# Reading a minibinder's interface with a Desulfosporosinus regulator

The surface this binder covers is mostly helical, a stretch of aromatic and aliphatic side chains bordered by charged ones. It belongs to a putative transcriptional regulator from Desulfosporosinus. The binder, 74 residues long, lays two helices and their connecting loop across it.

The target sequence is: MQQEIPKVTERELEIMEIIWKNKEMFAVDIAAHFLKPENGAHFKNTTYTFIKRLVEKGIIERREPGFNCVPLFGRDEILISETKSFIDRVYQGSFNQLFSQFIKNKALSNGELKELQDLIDKTVKGGDENA

The starting binder is: MSKKERKKRLKEILKSLQEFLNENVDEIQERSMEVYPGEPDDEDGGRPGFFSKKTLRKMFKVFIDVMKKEVDKL

A model of the two together, with the target as the first chain:
């Protein structure tokens, strides 16, 4: 499955974490989990909305009967994609500023820096499965 | 340098990078707030690009761990 990975929010990740932990999970059980905080039940209506959005994004599949939620992406796939997007956007190509302090502190050579950059690119792209 | 020594060095660099990212998670999150202004928008379950420090540390760990696996393939 080499489709572009959909973006997720913090709340959607919270739902995905529990689904991944249980491998699959009925929507009623997901909703019950997030309704239980007695002091935090202010968002009772939003859990099914997030589940619907995750289905629409193609991140989970809703299976009948009983609305069983099955993840279509692995946890590492989602988190790697989000980390790359987050870093690129937050630094706007200025990743070098944070990296410069790291490089100076650890005395990385230009060759080591290039290897690190190549490794990051490989990790995001998933290697050489384009053929 | 042997391939084994190269792999060990890259893994040491990755461990140091993870430590550096975790040590600077507050600054990274603050940069996020500067680029994505405003309050969380609950209609989307949060605002785009905002992640808690706990979530950021988790994201960094997974990213580093997968890079280590890519090093093993070299």
């Amino acid at each position: 499955m080499q489709q572009e990975i959909p973006k997720v929010t913090e709340r959607e990740l919270e739902i995905m974490e529990i689904i991944w932990k249980n491998k699959e999970m009925f929507a009623v059980d997901i909703a019950a989990h997030f309704l239980k905080p007695e002091n935090g039940a202010h968002f009772k209506n939003t859990t099914y909305t997030f589940i619907k959005r995750l289905v629409e994004k193609g991140i989970i599949e809703r299976r009948e009967p009983g609305f069983n939620c099955v993840p279509l992406f692995g946890r590492d796939e989602i988190l790697i994609s989000e980390t790359k997007s987050f870093i690129d956007r937050v630094y706007q190509g200025s990743f070098n500023q944070l990296f410069s302090q790291f490089i100076k502190n650890k005395a990385l050579s230009n060759g080591e820096l290039k290897e690190l950059q190549d490794l990051i690119d490989k990790t995001v792209k998933g290697g050489d499965e384009n053929a | 340098m042997s391939k084994k020594e190269r792999k060990k060095r890259l893994k040491e660099i990755l461990k140091s990078l993870q430590e550096f990212l975790n040590e600077n998670v507050d600054e990274i999150q603050e940069r996020s707030m500067e680029v994505y202004p405003g309050e969380p928008d609950d209609e989307d379950g949060g605002r785009p690009g905002f992640f808690s420090k706990k979530t950021l540390r988790k994201m960094f760990k997974v990213f580093i761990d997968v890079m280590k696996k890519e090093v093993d393939k070299l």

Nothing here has been tested at the bench: the structures and all changes in binding are computed predictions. Every mutation is in the binder, and each mutant is made from and compared with the current lead, the best design so far, which is initially the starting binder.

## The helices and their connecting loop

On the binder's first helix, I13 nestles among the target's F102, L108, E112 and L116. What happens when I13V shortens it by a carbon? Predicted binding is about the same, so the current lead stays. Valine gives up E112 but keeps the hydrophobic partners, which suggests that the extra reach matters little.

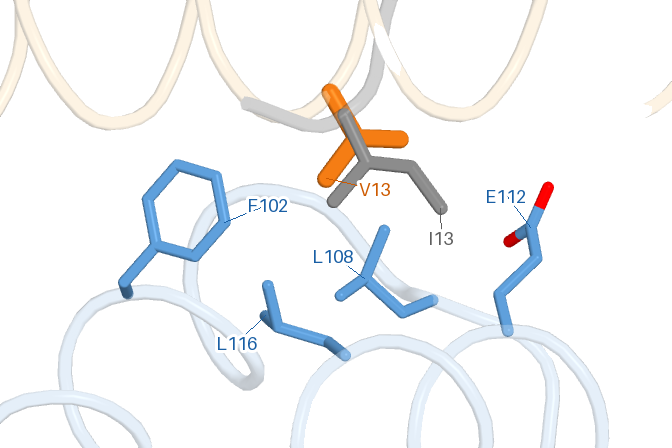
I13V beside the target's F102, L108, E112 and L116, with the old side chain gray, the new one orange and target residues blue. Only one of the repeated predictions is pictured each time, with dashes for its possible hydrogen bonds; the description keeps to bonds found in a majority of the models.

The binder's loop residue D44 forms a salt bridge with the target's R53. On the second helix, K58 pairs with the target's E17 while lying against its like-charged R75. How does a mutant with D44K and K58Q fare? It shows no real predicted change. Both bridges go: the new lysine makes a backbone hydrogen bond with R53, and the glutamine only grazes E17 and R75. The bridges may be worth little, or relief from repulsion may offset their loss.

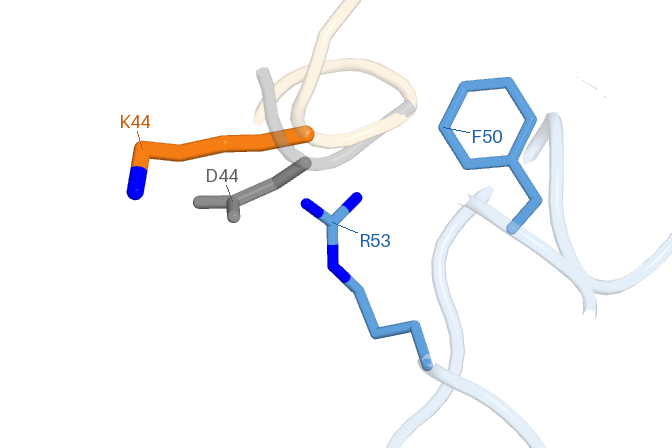
D44K with the target's F50 and R53.

Y36, also in the binder's loop, rests on the target's R89 and hydrogen-bonds to it. What does Y36M do? The prediction holds steady. Methionine still lies against R89, and the backbone of the binder's G49 picks up a hydrogen bond to that arginine, perhaps replacing the tyrosine's.

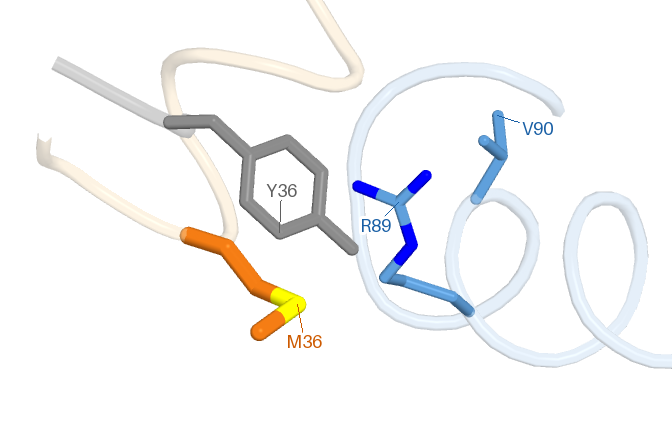
Y36M with the target's R89 and V90.

T55, early in the binder's second helix, both touches and hydrogen-bonds to the target's E10. What if T55I swaps its hydroxyl for hydrocarbon? There is neither a predicted gain nor a loss. Isoleucine keeps the contact without the bond. The binder's S52 also bonds to E10, which may make the threonine's contribution dispensable.

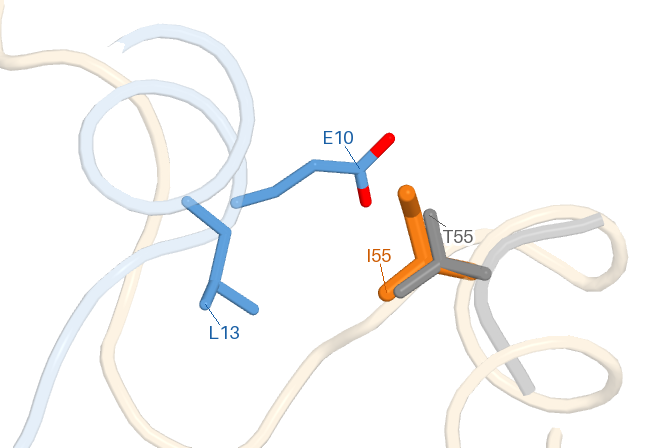
T55I with the target's E10 and L13.

The binder's S32, late in the first helix, touches the target's F86, while K69 on the second helix hardly reaches the target's D76. What comes of combining S32F and K69R? Modelled binding stays level. Phenylalanine contacts F86 and V90, and arginine forms a salt bridge with D76, but the binder's F51 slips off F86. The new contacts may partly just displace old ones.

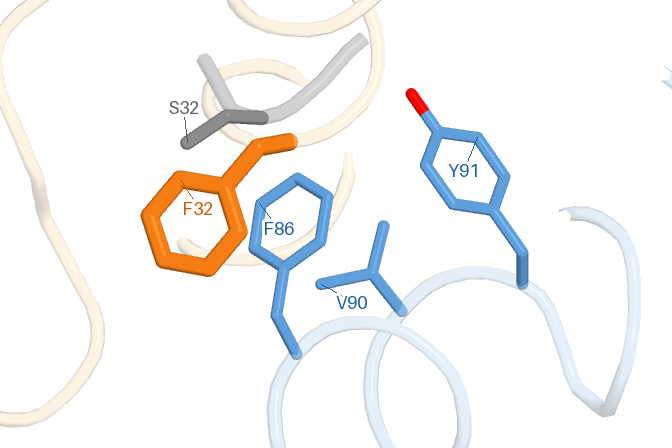
S32F with the target's F86, V90 and Y91.

Return to the binder's I13, in the target's cluster around L108, and D44, paired with the target's R53. Where do I13L and D44S leave us? They leave the prediction roughly where it was. Leucine holds F102, L108 and L116 much as valine did, and serine drops the bridge and only brushes the target's F50. Both positions appear tolerant.

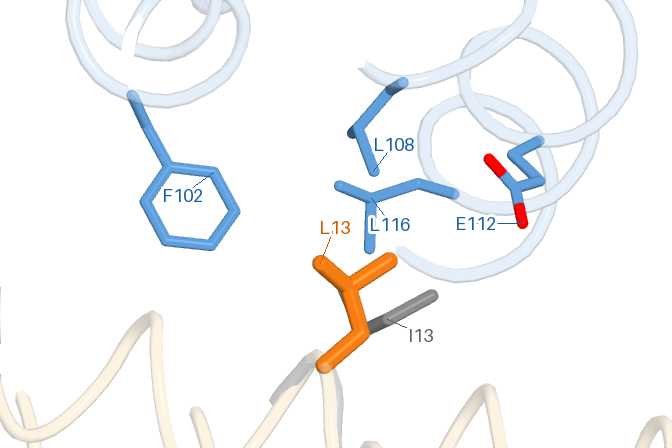
I13L with the target's F102, L108, E112 and L116.

D44E keeps the negative charge that pairs with the target's R53 but lengthens the side chain. Does that alter anything? Predicted binding is essentially unchanged. Glutamate makes no bridge and barely reaches the target's F50. With only this mutation present, we have better evidence that the bridge contributes little, perhaps because water competes well for charges on a loop.

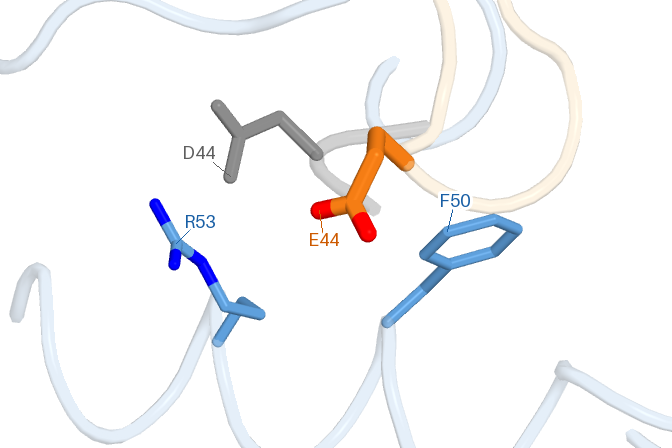
D44E with the target's F50 and R53.

What does S32F do alone, replacing the small serine against the target's F86? The prediction again comes out even. The ring reaches F86 and V90, while the binder's R31 leaves the target's Y91 and hydrogen-bonds to its S94. Added bulk here seems to rearrange the interface without improving it.

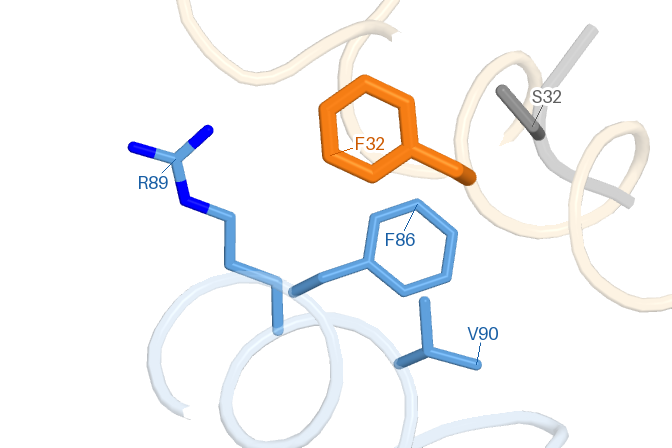
S32F with the target's F86, R89 and V90.

## Along the target's central and C-terminal helices

M67, on the binder's second helix, lies against the target's L119, I120 and T123. What follows when M67A cuts it back to a methyl group? The result is a predicted gain, and this mutant becomes the current lead. Alanine touches only T123, while farther away the binder's V35 meets the target's R89 and the binder's F51 meets its E82. The local contacts do not explain the gain. Possibly methionine crowds the site, and alanine, a good helix former, lets the binder settle better.

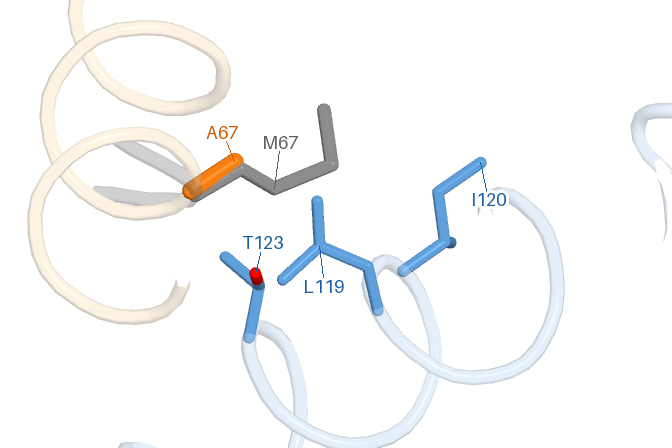
M67A with the target's L119, I120 and T123.

On the binder's first helix, I28 contacts the target's F86 and Y91, and S32 shares F86. What is the effect of I28M with S32Q? Together they bring a predicted gain, and both join A67 in the current lead. The new side chains keep those partners, but the binder's loop shifts: P48 touches the target's T9, and G49 makes a backbone hydrogen bond with its V8. Long, flexible side chains may fit this aromatic surface better, though neither mutation can be credited separately.

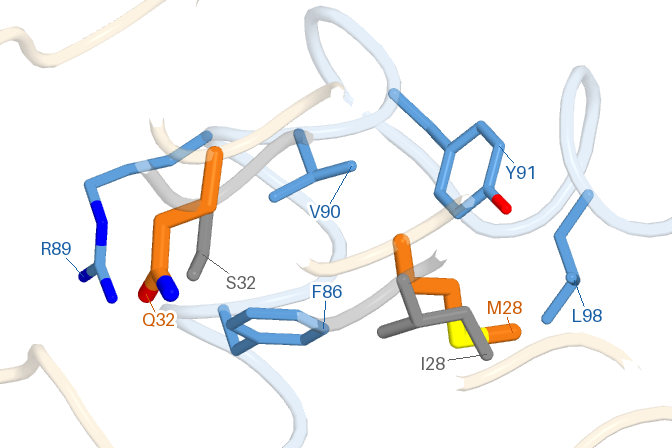
I28M and S32Q with the target's F86, R89, V90, Y91 and L98.

## Around the target's N-terminal and C-terminal regions

The binder's P48 now sits against the target's T9. How does P48N, which trades a rigid ring for a polar amide, compare? Predicted binding is much the same, and the current lead stands. Asparagine touches the target's K7 and hydrogen-bonds to its K57, apparently an even exchange.

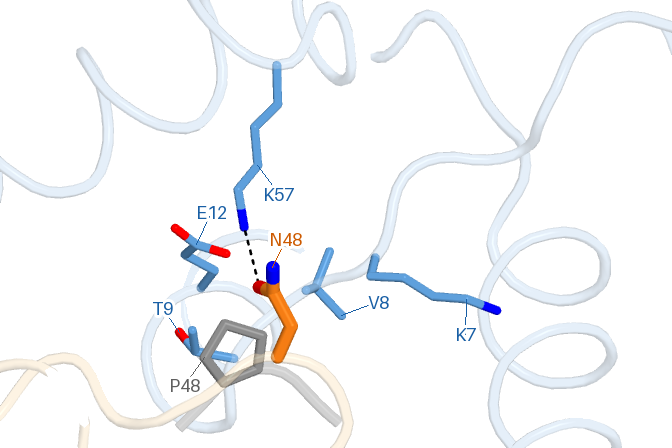
P48N with the target's K7, V8, T9, E12 and K57.

In the current lead, I13 touches the target's L108, E112 and L116, and the second helix's V62 touches its D76 and L79. What happens when I13N and V62N make both polar? No appreciable predicted gain or loss emerges. The binder's N13 keeps only L116, while its N62 stays on L79 and hydrogen-bonds to D76. That bond and a new salt bridge from the binder's K69 to D76 may offset the lost packing, so we cannot call either mutation neutral alone.

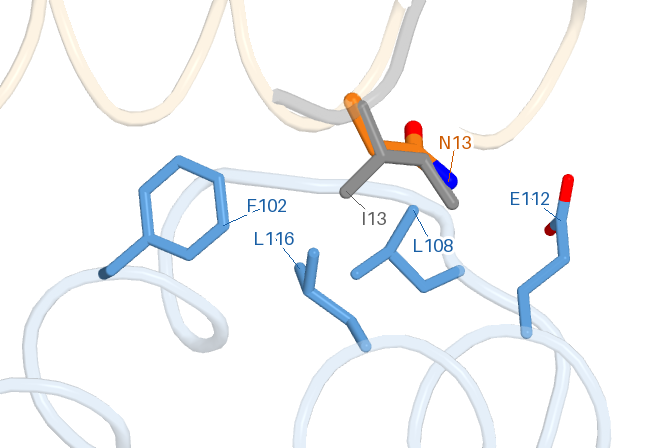
I13N with the target's F102, L108, E112 and L116.

From the binder's loop, F51 reaches the target's V8, E10 and E82. What does removing its side chain with F51G do? It causes a predicted loss, and the current lead keeps phenylalanine. Glycine makes a backbone hydrogen bond with E10, and the binder's F50 moves onto the target's T9, E10 and L13. However, the backbone bonds from the binder's G45 and G49 to the target's R11 and V8 disappear. The ring probably holds the loop in a shape that flexible glycine cannot maintain.

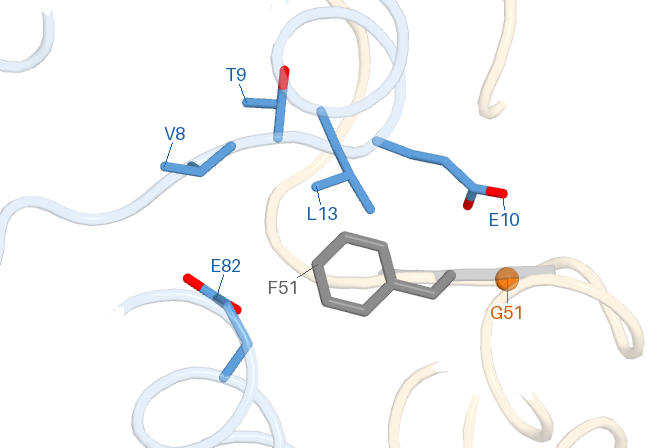
F51G with the target's V8, T9, E10, L13 and E82.

Near the end of the binder's second helix, E70 only skims the target's C-terminal region, including L119, K122 and T123. What do we expect when E70K reverses its charge? This one yields a predicted gain, and K70 enters the current lead. Lysine lies against K122 and T123, and the binder's A67 now reaches L119. Approaching another lysine seems odd, but the long hydrocarbon stem can pack, and the target's acidic D128 and E129 may favor a positive charge nearby. No salt bridge appears, so that explanation is tentative.

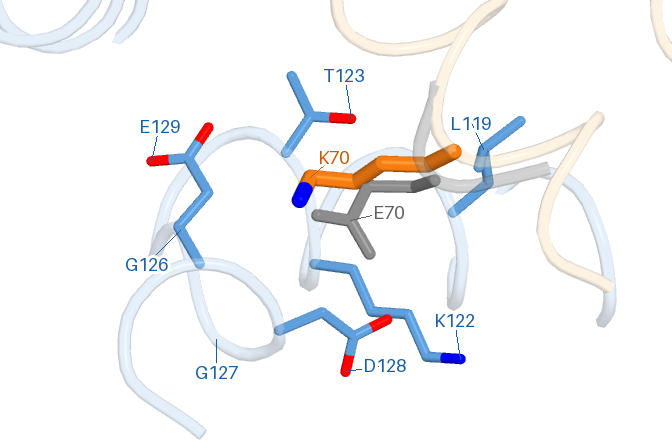
E70K with the target's L119, K122, T123, D128 and E129.

## The target's hydrophobic face

L17, on the binder's first helix, rests on the target's F102, and the binder's terminal L74 scarcely touches the target's K122. How do L17M and L74Q perform together? The prediction shows no meaningful shift, so the current lead is retained. Methionine extends to the target's F99 and L116 as well as F102, and glutamine remains peripheral. Meanwhile the binder's L10 and F20 lose the target's E115 and L98, respectively, which may cancel any benefit.

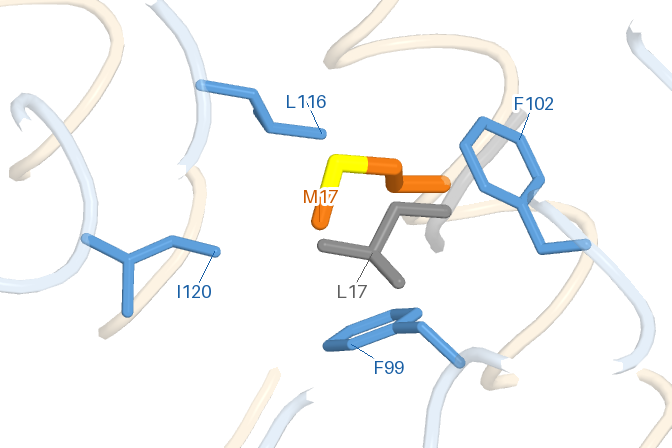
L17M with the target's F99, F102, L116 and I120.

The binder's loop residue E43 just brushes the target's F50, while M59 on the second helix lies on the target's E82 and T83. What results from E43D with M59L? The pair produces a predicted loss and is not carried forward. Aspartate barely reaches the target's K44 and N45. Leucine keeps E82 and T83, adding L79 and a backbone hydrogen bond with T83, while the binder's M28 loses the target's V90. Branched leucine might fit less easily than methionine, but the contacts offer no clear cause, and either mutation could be responsible.

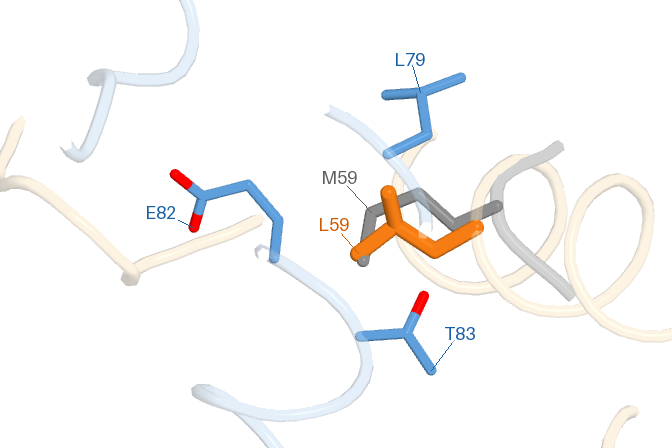
M59L with the target's L79, E82 and T83.

F63, on the binder's second helix, sits among the target's I80, T83, F95, I120, T123 and V124. What happens with the smaller side chain of F63L? Predicted binding barely moves, and the current lead stays. Leucine retains only T123. Elsewhere the binder's L17 reaches the target's F99, and its R31 reaches Y91, which may compensate. A well-surrounded residue is evidently not always indispensable in the prediction.

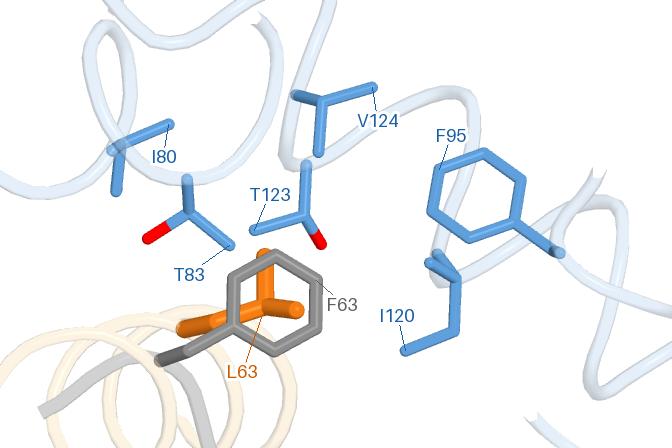
F63L with the target's I80, T83, F95, I120, T123 and V124.

## What this surface asks of a binder

The best design carries I28M, S32Q, M67A and E70K. Together they give a large predicted gain over the starting binder, with a confidently modelled interface.

Its sequence is: MSKKERKKRLKEILKSLQEFLNENVDEMQERQMEVYPGEPDDEDGGRPGFFSKKTLRKMFKVFIDVAKKKVDKL

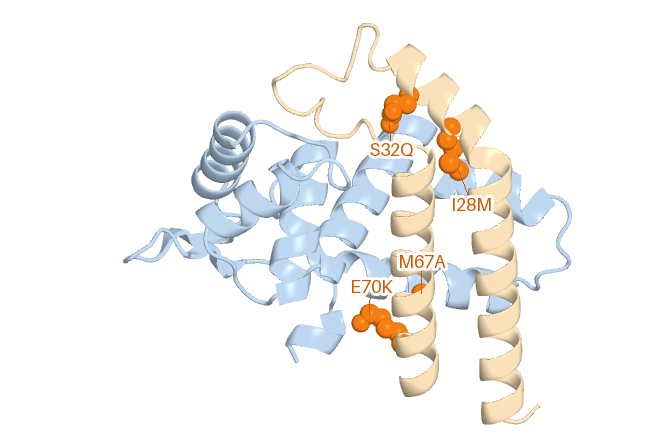
The final complex, with the target pale blue, the binder pale orange and the side chains that differ from the start as orange spheres.

The modelled interface rests on hydrophobic side chains from both binder helices. Positions 13, 17 and 20 gather around the target's F102, while 59, 62, 63 and 66 follow the target's helix from D76 to T83. Some of these tolerate substitution, including 13 and 63, and the binder's L10 and F20, among others, were never mutated.

On the binder's second helix, the predictions favor small alanine over methionine at 67, facing the target's L119 and T123, and lysine over glutamate at 70. On the first helix, they favor the flexible pair M28 and Q32 against the target's F86, whereas an aromatic ring at 32 brings no benefit. In the loop, they favor keeping phenylalanine at 51, beside the target's E10.

The predictions argue against glycine at binder position 51 and against combining E43D with M59L. They are largely indifferent to the salt bridge from binder position 44 and the side-chain hydrogen bonds from 36 and 55. Overall, they seem to favor side chains that let the helices and loop settle together, even when an individual residue touches less of the target.